Mutating a minibinder against the flagellar biosynthesis repressor FlbT

The target was FlbT from Alphaproteobacteria: MPLKINVKPGEKFVVNGAVMVAGKKGASLVLQNEATILLGKDIMQEEDANTPAKRIYFTILLMYLDQDESDQYRNTFLELVESFLEATTFKEVRMTLLNIVQDVNEKRFYRALKTCKALMNYESEILKIGTPAAVGS

The starting design was an 81-residue minibinder: NKKKKKKRLKKALEEGAKLFKEMNDEEEKAFEKFIKKNGLSDDDEGKESFEKSDSYINLMEKYAVKFERFLNQLELILKSD

The predicted pose of the binder on its target:
């Protein structure tokens, strides 16, 4: 199924590992075939992955961008999820983590990234209240 | 032993993800059967109709019980020392 993409002027995006920057008029694209795509708002740099949820997100991002070799990141991913489970008592958060793991197991990395943004939002709200130090490991 | 707890937790996480997949697969199959049987389309109206059906309600109740049991087991592992 064709995928329609609109990119704002100057915005970065990734298609099959190629990093692109939209020109000053932006871009409207239709993908005729499946491709690995990541919009600028979904890109995270390693140095910005400085919280437990962001580290999970970044690890999934590596899997998404390197899908043929994604298994190399699996142990790191599971350890980060396990640490998050130990740090939370909320059933809804634990269900979100299970959903992420299920998507990663099915190699649905883009969907896992979107779900992980919900996890990052939860983490952001907790940090406003003065949550404990980062999850161990 | 922290190593033993980590092994149990990793296995539980795999089981929980499997349960989630099982629920999603059953829901998809039930939806496909529902729209075919009732002459409906795979669209918002068909989905709204399905979500009011006994099939959907029974499926959600089944998995609510399964997930509650799993989350209780997970909590026991997380609190073990």
């Amino acid at each position: 199924m064709p995928l329609k993409i609109n990119v704002k002027p100057g915005e970065k995006f990734v298609v099959n590992g190629a990093v692109m920057v939209a020109g000053k008029k932006g871009a409207s694209l239709v993908l005729q075939n499946e491709a690995t795509i990541l919009l600028g708002k979904d890109i995270m740099q390693e140095e910005d992955a400085n919280t437990p949820a962001k580290r999970i997100y970044f690890t999934i991002l590596l899997m998404y961008l390197d899908q043929d070799e994604s298994d190399q990141y699996r142990n790191t991913f599971l350890e980060l999820v396990e640490s998050f489970l130990e740090a939370t008592t909320f059933k809804e958060v634990r269900m979100t983590l299970l959903n992420i793991v299920q998507d990663v197991n099915e190699k649905r990395f883009y969907r896992a990234l979107k779900t992980c943004k919900a996890l990052m939002n939860y983490e952001s709200e907790i940090l406003k209240i003065g949550t404990p130090a980062a999850v161990g490991s | 032993n922290k190593k033993k707890k980590k092994k149990r937790l990793k296995k539980a996480l795999e089981e929980g993800a499997k349960l989630f997949k099982e629920m999603n697969d059953e829901e998809e199959k039930a939806f496909e059967k529902f729209i075919k049987k009732n002459g409906l389309s795979d669209d918002d109206e068909g989905k709204e109709s399905f979500e009011k059906s006994d099939s959907y309600i029974n499926l959600m109740e089944k998995y609510a019980v399964k997930f509650e049991r799993f989350l209780n087991q997970l909590e026991l592992i997380l609190k073990s020392d």

The site was a helical surface where target Val81, Leu85, Met95, Leu98 and Val101 formed a hydrophobic patch, bordered by acidic Glu82, Glu86 and Glu106 and basic Lys91 and Arg94. The binder covered it with helices 1 and 3. All structures and outcomes here were computed predictions, untested by experiment.

Each trial mutated the running best, initially the starting design, and mutations were carried forward only where stated.

1. Leu71Arg put a charge in place of a helix 3 leucine that rested against target Lys91 and Met95. The mutation was expected to weaken the complex greatly. No reliable binding pose emerged, probably because arginine suited neither the nonpolar methionine nor the nearby positive charges.

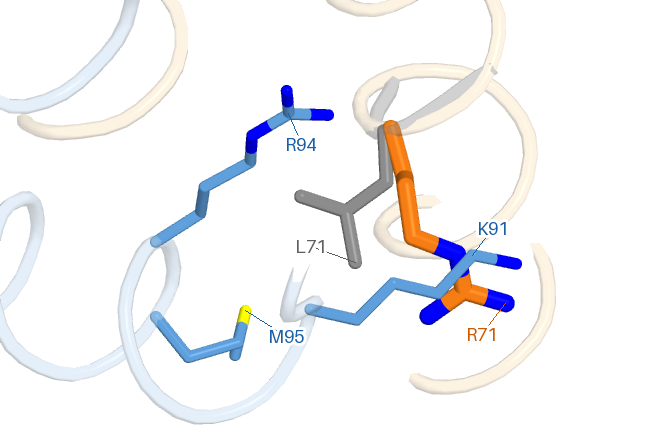
Leu71Arg overlaid on the earlier pose, with the old side chain gray, the new one orange and target Lys91, Arg94 and Met95 blue. These views use one predicted model apiece and draw its polar contacts as dashes; the text goes by what most predictions agree on, which may be fewer bonds.

2. Leu13Val/Ala17Leu/Glu75Ser changed two helix 1 residues, the leucine touching target Val81, Glu82 and Leu85 and the alanine touching Val101 and Gln102, plus helix 3's salt bridge to target Arg94. According to the model, the set likely diminished binding sharply. The binder could not be placed with confidence. Crowding at position 17 was plausible, but so was lost packing or charge pairing.

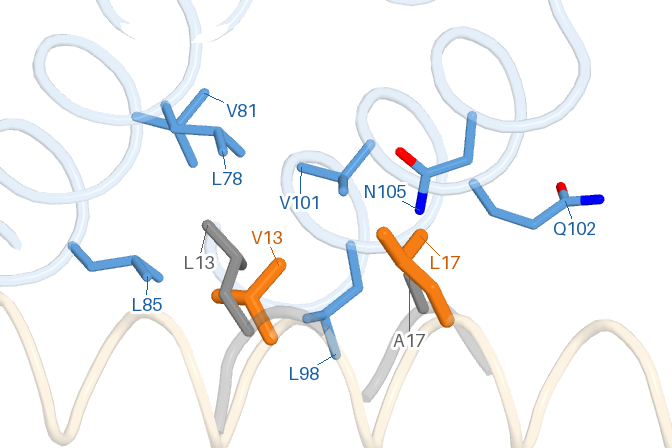
Leu13Val/Ala17Leu overlaid on the earlier pose, near target Val81, Leu85, Val101 and Gln102.

3. Lys10Trp replaced a helix 1 lysine that only grazed target Asn75, Leu78 and Glu82. Predicted binding improved, and the variant became the running best. The tryptophan lay against target Asn75, Leu78 and Glu79 and hydrogen-bonded to Glu82, while binder Glu14 gained a salt bridge to target Arg74 and a hydrogen bond to Asn105. The indole probably helped by covering unused surface while still offering a hydrogen-bond donor.

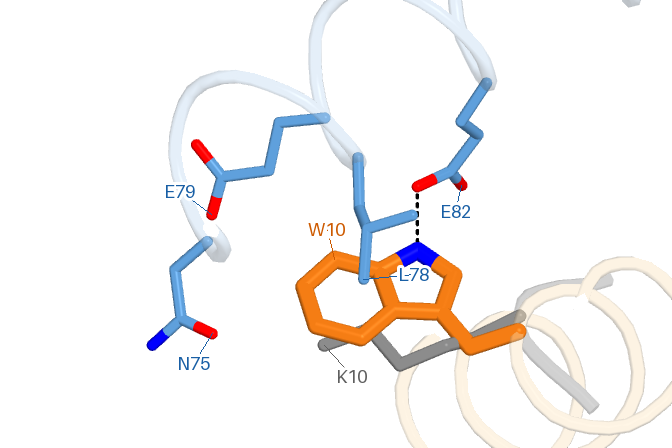
Lys10Trp with target Asn75, Leu78, Glu79 and Glu82.

4. Glu14Gln neutralized the helix 1 partner of target Arg74 and Asn105. In silico, affinity declined relative to the running best. Glutamine kept the hydrogen bond but lost the salt bridge, and binder Phe20 lost contact with target Gln102. Since glutamine and glutamate are nearly the same size, the missing charge was the likely cause.

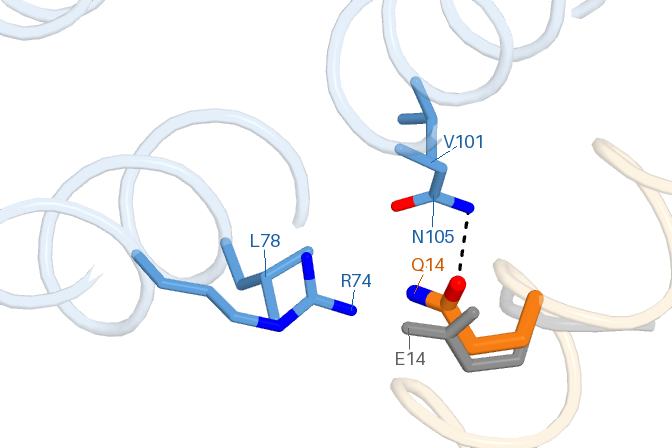
Glu14Gln with target Arg74, Leu78, Val101 and Asn105.

5. Lys21Glu/Phe67Tyr/Leu78His altered a helix 1 contact with target Glu106 and helix 3 contacts with target Met95 and Leu98 and with Leu85 and Glu86, respectively. The binder ended up binding far worse in the prediction. It had no dependable pose, perhaps because like charges now met and polar groups intruded on hydrophobic contacts.

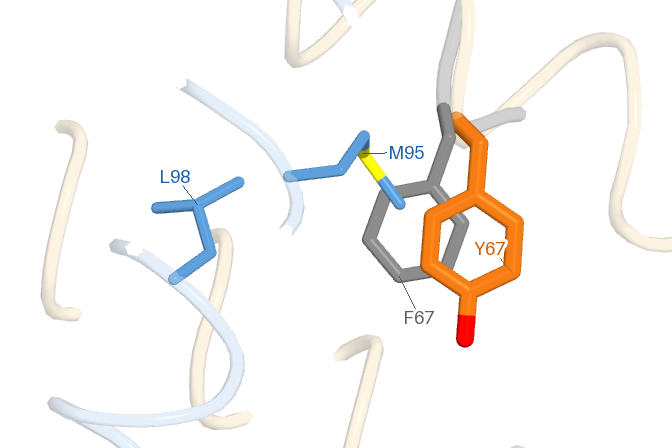
Phe67Tyr overlaid on the earlier pose, near target Met95 and Leu98.

6. Leu74Phe enlarged a helix 3 residue that leaned on target Leu85. When binding was evaluated computationally, the mutation hurt it badly. The pose became uncertain, suggesting that this design could not easily fit a rigid ring there, even a hydrophobic one.

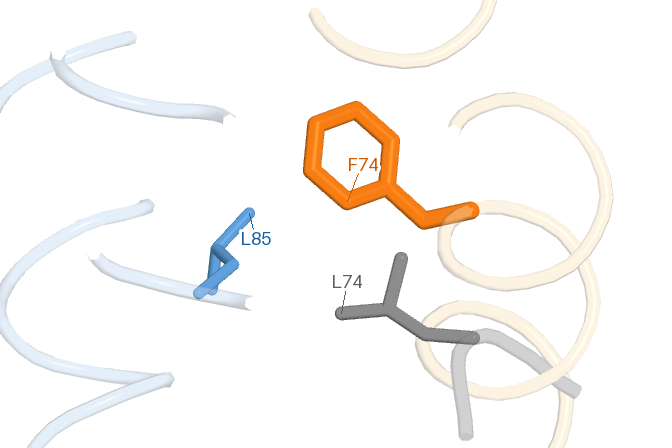
Leu74Phe with target Leu85.

7. Phe20Tyr/Lys21Gln/Glu75Gly changed the helix 1 ring lying on target Met95, Leu98, Asn99 and Gln102, along with the partners of target Glu106 and Arg94. The combination was expected to weaken the complex severely. No convincing arrangement was found. A buried hydroxyl, lost charges or glycine's tendency to loosen helices could each have contributed.

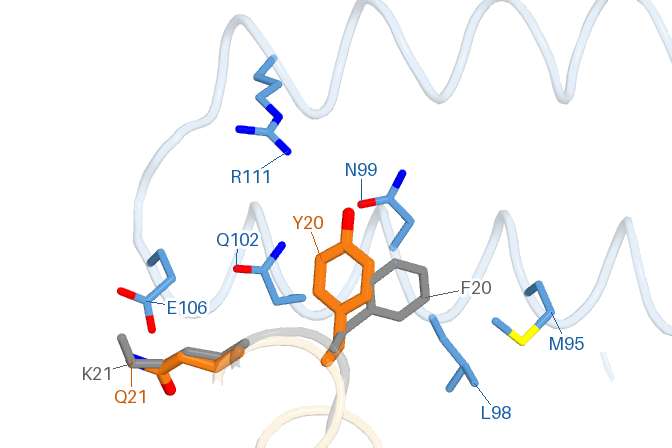
Phe20Tyr/Lys21Gln overlaid on the earlier pose, near target Met95, Leu98, Gln102 and Glu106.

8. Lys5Arg/Leu13Phe/Leu71Tyr replaced a helix 1 lysine paired with target Glu86, a leucine on target Val81 and Leu85, and another on target Lys91 and Met95. From what the model said, these mutations likely diminished binding greatly. The interface was unresolved. Arginine preserved the charge, so the bulky rings were the likelier cause.

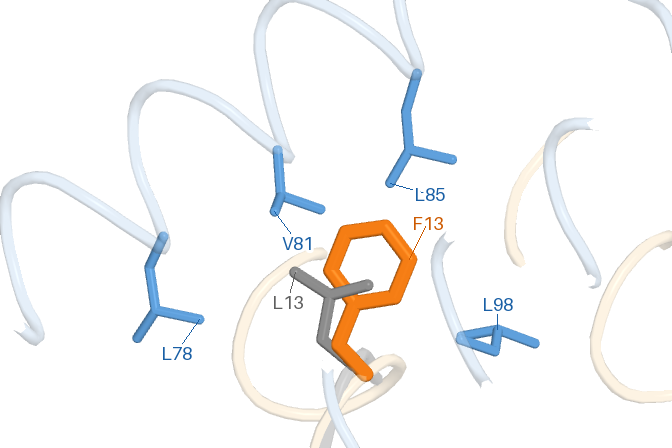
Leu13Phe overlaid on the earlier pose, near target Leu78, Val81, Leu85 and Leu98.

9. Lys5Leu/Phe67Val/Glu68Asp changed the salt-bridge partners of target Glu86 and Lys91 and the ring covering target Met95 and Leu98. Modelled binding was heavily impaired. No trustworthy contacts were available to explain it, though all three replacements had shorter reach and one removed a charge.

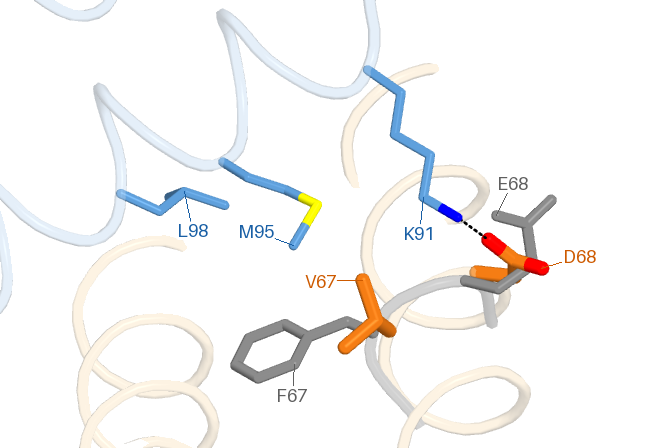
Phe67Val/Glu68Asp with target Lys91, Met95 and Leu98.

10. Lys6Ser/Phe67Ile/Leu78Phe affected helix 1's salt bridge to target Glu79 and helix 3's packing against target Met95, Leu98, Leu85 and Glu86. In silico, affinity fell far below that of the running best. The binder found no clear seat, possibly through loss of the salt bridge or of the flat ring at position 67.

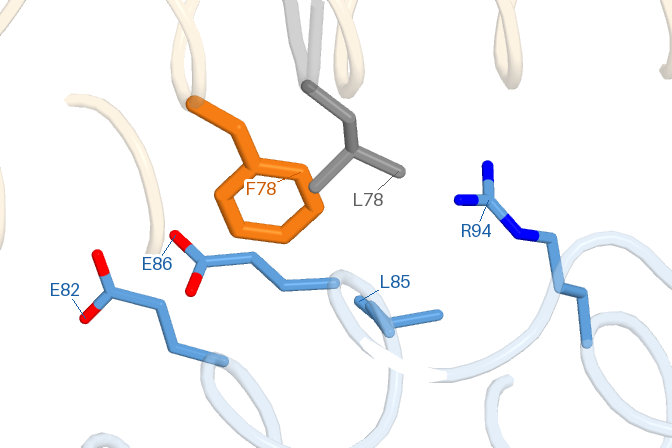
Leu78Phe with target Glu82, Leu85, Glu86 and Arg94.

11. Lys5Leu/Leu9Met/Glu14Asp changed the helix 1 residues that met target Glu86, Glu82, and Arg74 plus Asn105, respectively. The binder ended up with much poorer predicted binding. Its placement was unreliable. Leucine could not form a salt bridge, and aspartate may have been too short to keep one.

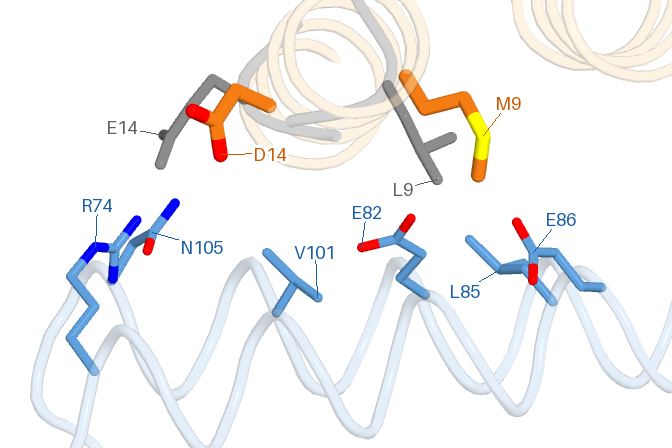
Leu9Met/Glu14Asp overlaid on the earlier pose, near target Arg74, Glu82 and Asn105.

12. Leu13Ile/Glu14Gln/Phe20Met changed the leucine on target Val81 and Leu85, the partner of target Arg74 and Asn105, and the ring on target Met95, Leu98, Asn99 and Gln102. Evaluated by computation, the set helped binding and was carried forward. Binder Ile13 touched target Leu85 and Val101, Gln14 kept only its hydrogen bond, and Met20 retained the ring's contacts. Binder Lys21 gained a salt bridge to target Glu106, Asn24 a hydrogen bond to target Asn99, and Leu71 contact with target Arg94, although binder Lys5 lost its salt bridge. Because Glu14Gln alone had been unfavorable, a better fit from isoleucine, flexible methionine or both probably outweighed its cost.

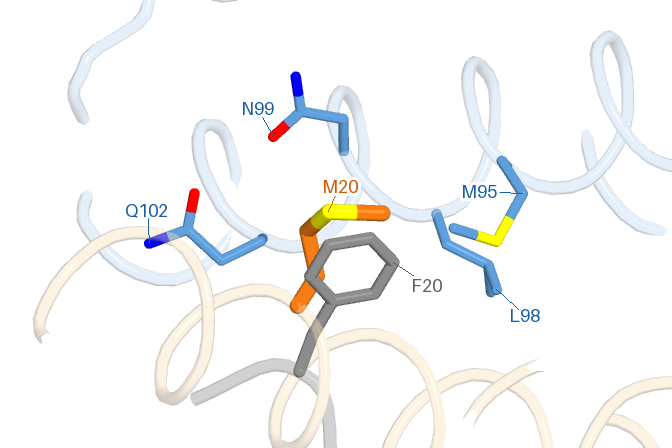
Phe20Met with target Met95, Leu98, Asn99 and Gln102.

13. Glu32Lys/Leu74Phe/Leu78Phe changed a helix 1 residue with no lasting target contact and two leucines on target Leu85, the second also touching Glu86. The set was expected to weaken the complex. Binder Lys32 stayed uninvolved, Phe78 kept the old contacts, Phe74 added target Leu98, and Ile13 added target Glu82. These gains did not explain the decline, although trial 6 cast suspicion on Leu74Phe.

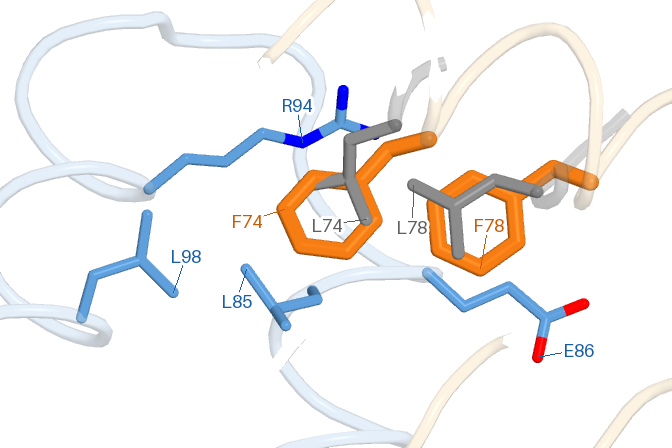
Leu74Phe/Leu78Phe with target Leu85, Glu86, Arg94 and Leu98.

14. Phe67Met/Leu74Val/Glu75Asp altered the helix 3 partners of target Met95, Leu85 and Arg94, respectively. The model indicated that this likely diminished binding. Binder Met67 touched target Met95 and Leu98, and Asp75 kept the salt bridge, but binder Val74 and Leu78 both lost hold of target Leu85. Uncovering that leucine was a plausible cause.

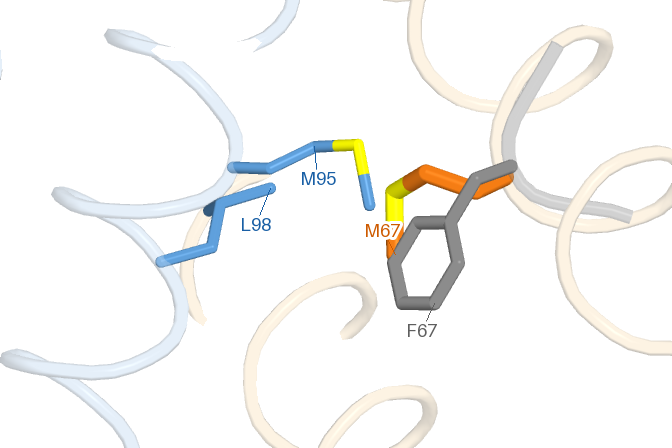
Phe67Met with target Met95 and Leu98.

15. Phe70Trp/Glu75Asp/Leu78Phe changed the helix 3 residues meeting target Leu98, Arg94, and Leu85 plus Glu86, respectively. Computed binding improved, and all three mutations entered the running best. Binder Trp70 spanned target Met95 and Leu98, while Asp75 and Phe78 kept their predecessors' partners. Binder Ile13, Phe67 and Leu74 gained contact with target Glu82, Leu98 and Arg94, respectively. Broader aromatic coverage may have helped, though no mutation was isolated.

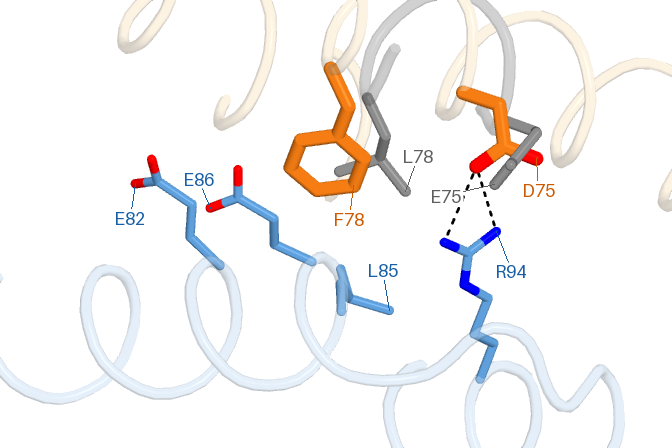
Glu75Asp/Leu78Phe with target Glu82, Leu85, Glu86 and Arg94.

16. Ala17Ser/Lys21Tyr/Asp75Trp replaced the alanine against target Val101 and Gln102 and the charges paired with target Glu106 and Arg94. In silico, affinity dropped steeply relative to the running best. No credible pose remained, plausibly because neutral rings could not replace the salt bridges.

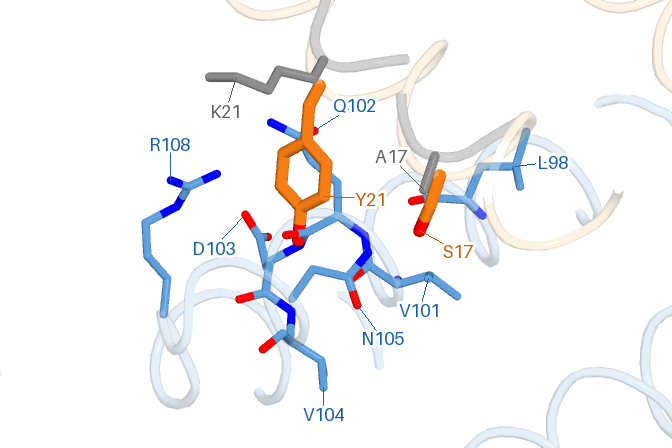
Ala17Ser/Lys21Tyr overlaid on the earlier pose, near target Val101, Gln102 and Asn105.

17. Leu9Phe/Ile13Phe/Phe67Leu changed the leucine beside target Glu82, the isoleucine among target Val81, Glu82, Leu85 and Val101, and the ring on target Met95 and Leu98. As modelled, the binder ended up binding far worse. Its position was poorly defined. As in trial 8, a ring at binder position 13 may have crowded the interface.

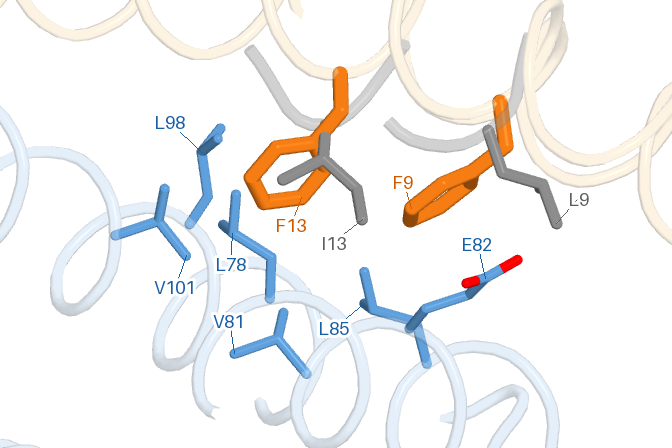
Leu9Phe/Ile13Phe with target Val81, Glu82, Leu85 and Val101.

18. Leu71Ile moved the branch point of a side chain touching target Lys91, Arg94 and Met95. On evaluation, it neither helped nor hurt predicted binding appreciably, and it was not kept. Isoleucine lost target Arg94 but held the other contacts, suggesting that a similar size and nonpolar character sufficed.

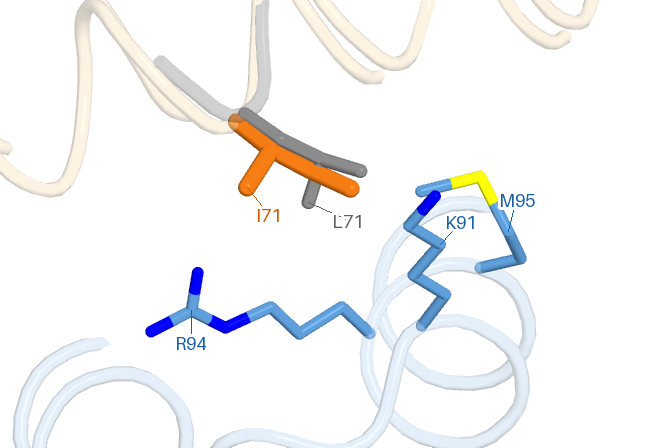
Leu71Ile with target Lys91, Arg94 and Met95.

19. Met20Ile/Lys21Thr/Phe78His replaced the methionine on target Met95, Leu98 and Asn99, the lysine at target Gln102 and Glu106, and the ring on target Leu85 and Glu86. The set was expected to weaken the complex greatly. No firm pose emerged. Possible reasons included the lost salt bridge, a more polar ring and the poor fit of beta-branched residues in helices.

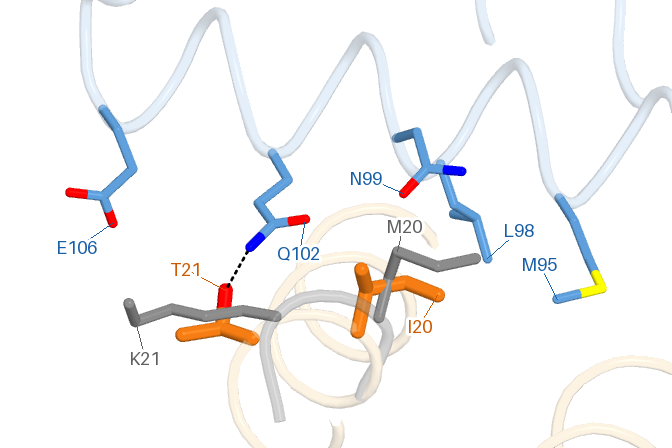
Met20Ile/Lys21Thr overlaid on the earlier pose, near target Met95, Asn99, Gln102 and Glu106.

The overall best came from trial 15 and carried Lys10Trp/Leu13Ile/Glu14Gln/Phe20Met/Phe70Trp/Glu75Asp/Leu78Phe. It had a confidently modelled interface and was predicted to bind far better than the starting design.

Its sequence was: NKKKKKKRLWKAIQEGAKLMKEMNDEEEKAFEKFIKKNGLSDDDEGKESFEKSDSYINLMEKYAVKFERWLNQLDLIFKSD

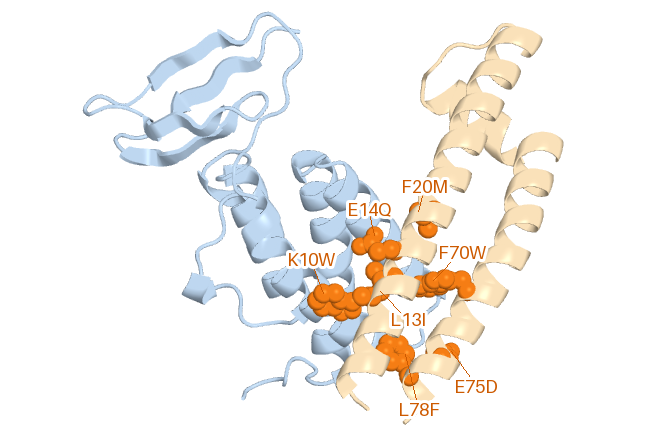
The final complex, with the target pale blue, the binder pale orange and side chains that differ from the start as orange spheres.

The predictions favored a closely fitted hydrophobic center. On binder helix 1, this meant tryptophan at position 10, the only gain traced to a single mutation, with aliphatic residues at 9 and 13, small Ala17 and flexible Met20. On helix 3, they favored Phe67 and Trp70 over target Met95 and Leu98, leucine or isoleucine at binder position 71, and binder Leu74 and Phe78 over target Leu85.

Around that center they favored complementary charges, with binder Lys6 and Lys21 facing target Glu79 and Glu106, and acids at binder positions 68 and 75 facing target Lys91 and Arg94. Binder Gln14 and Asn24 supplied hydrogen bonds, although glutamate was preferred at 14 in the direct comparison.

The clearest things to avoid in the binder were arginine at 71 and phenylalanine at 74. Designs with phenylalanine at 13, histidine at 78 or a replacement for Lys21 or Phe67 also had consistently poorer predicted binding, but those mutations always came with others, so their individual costs remained uncertain.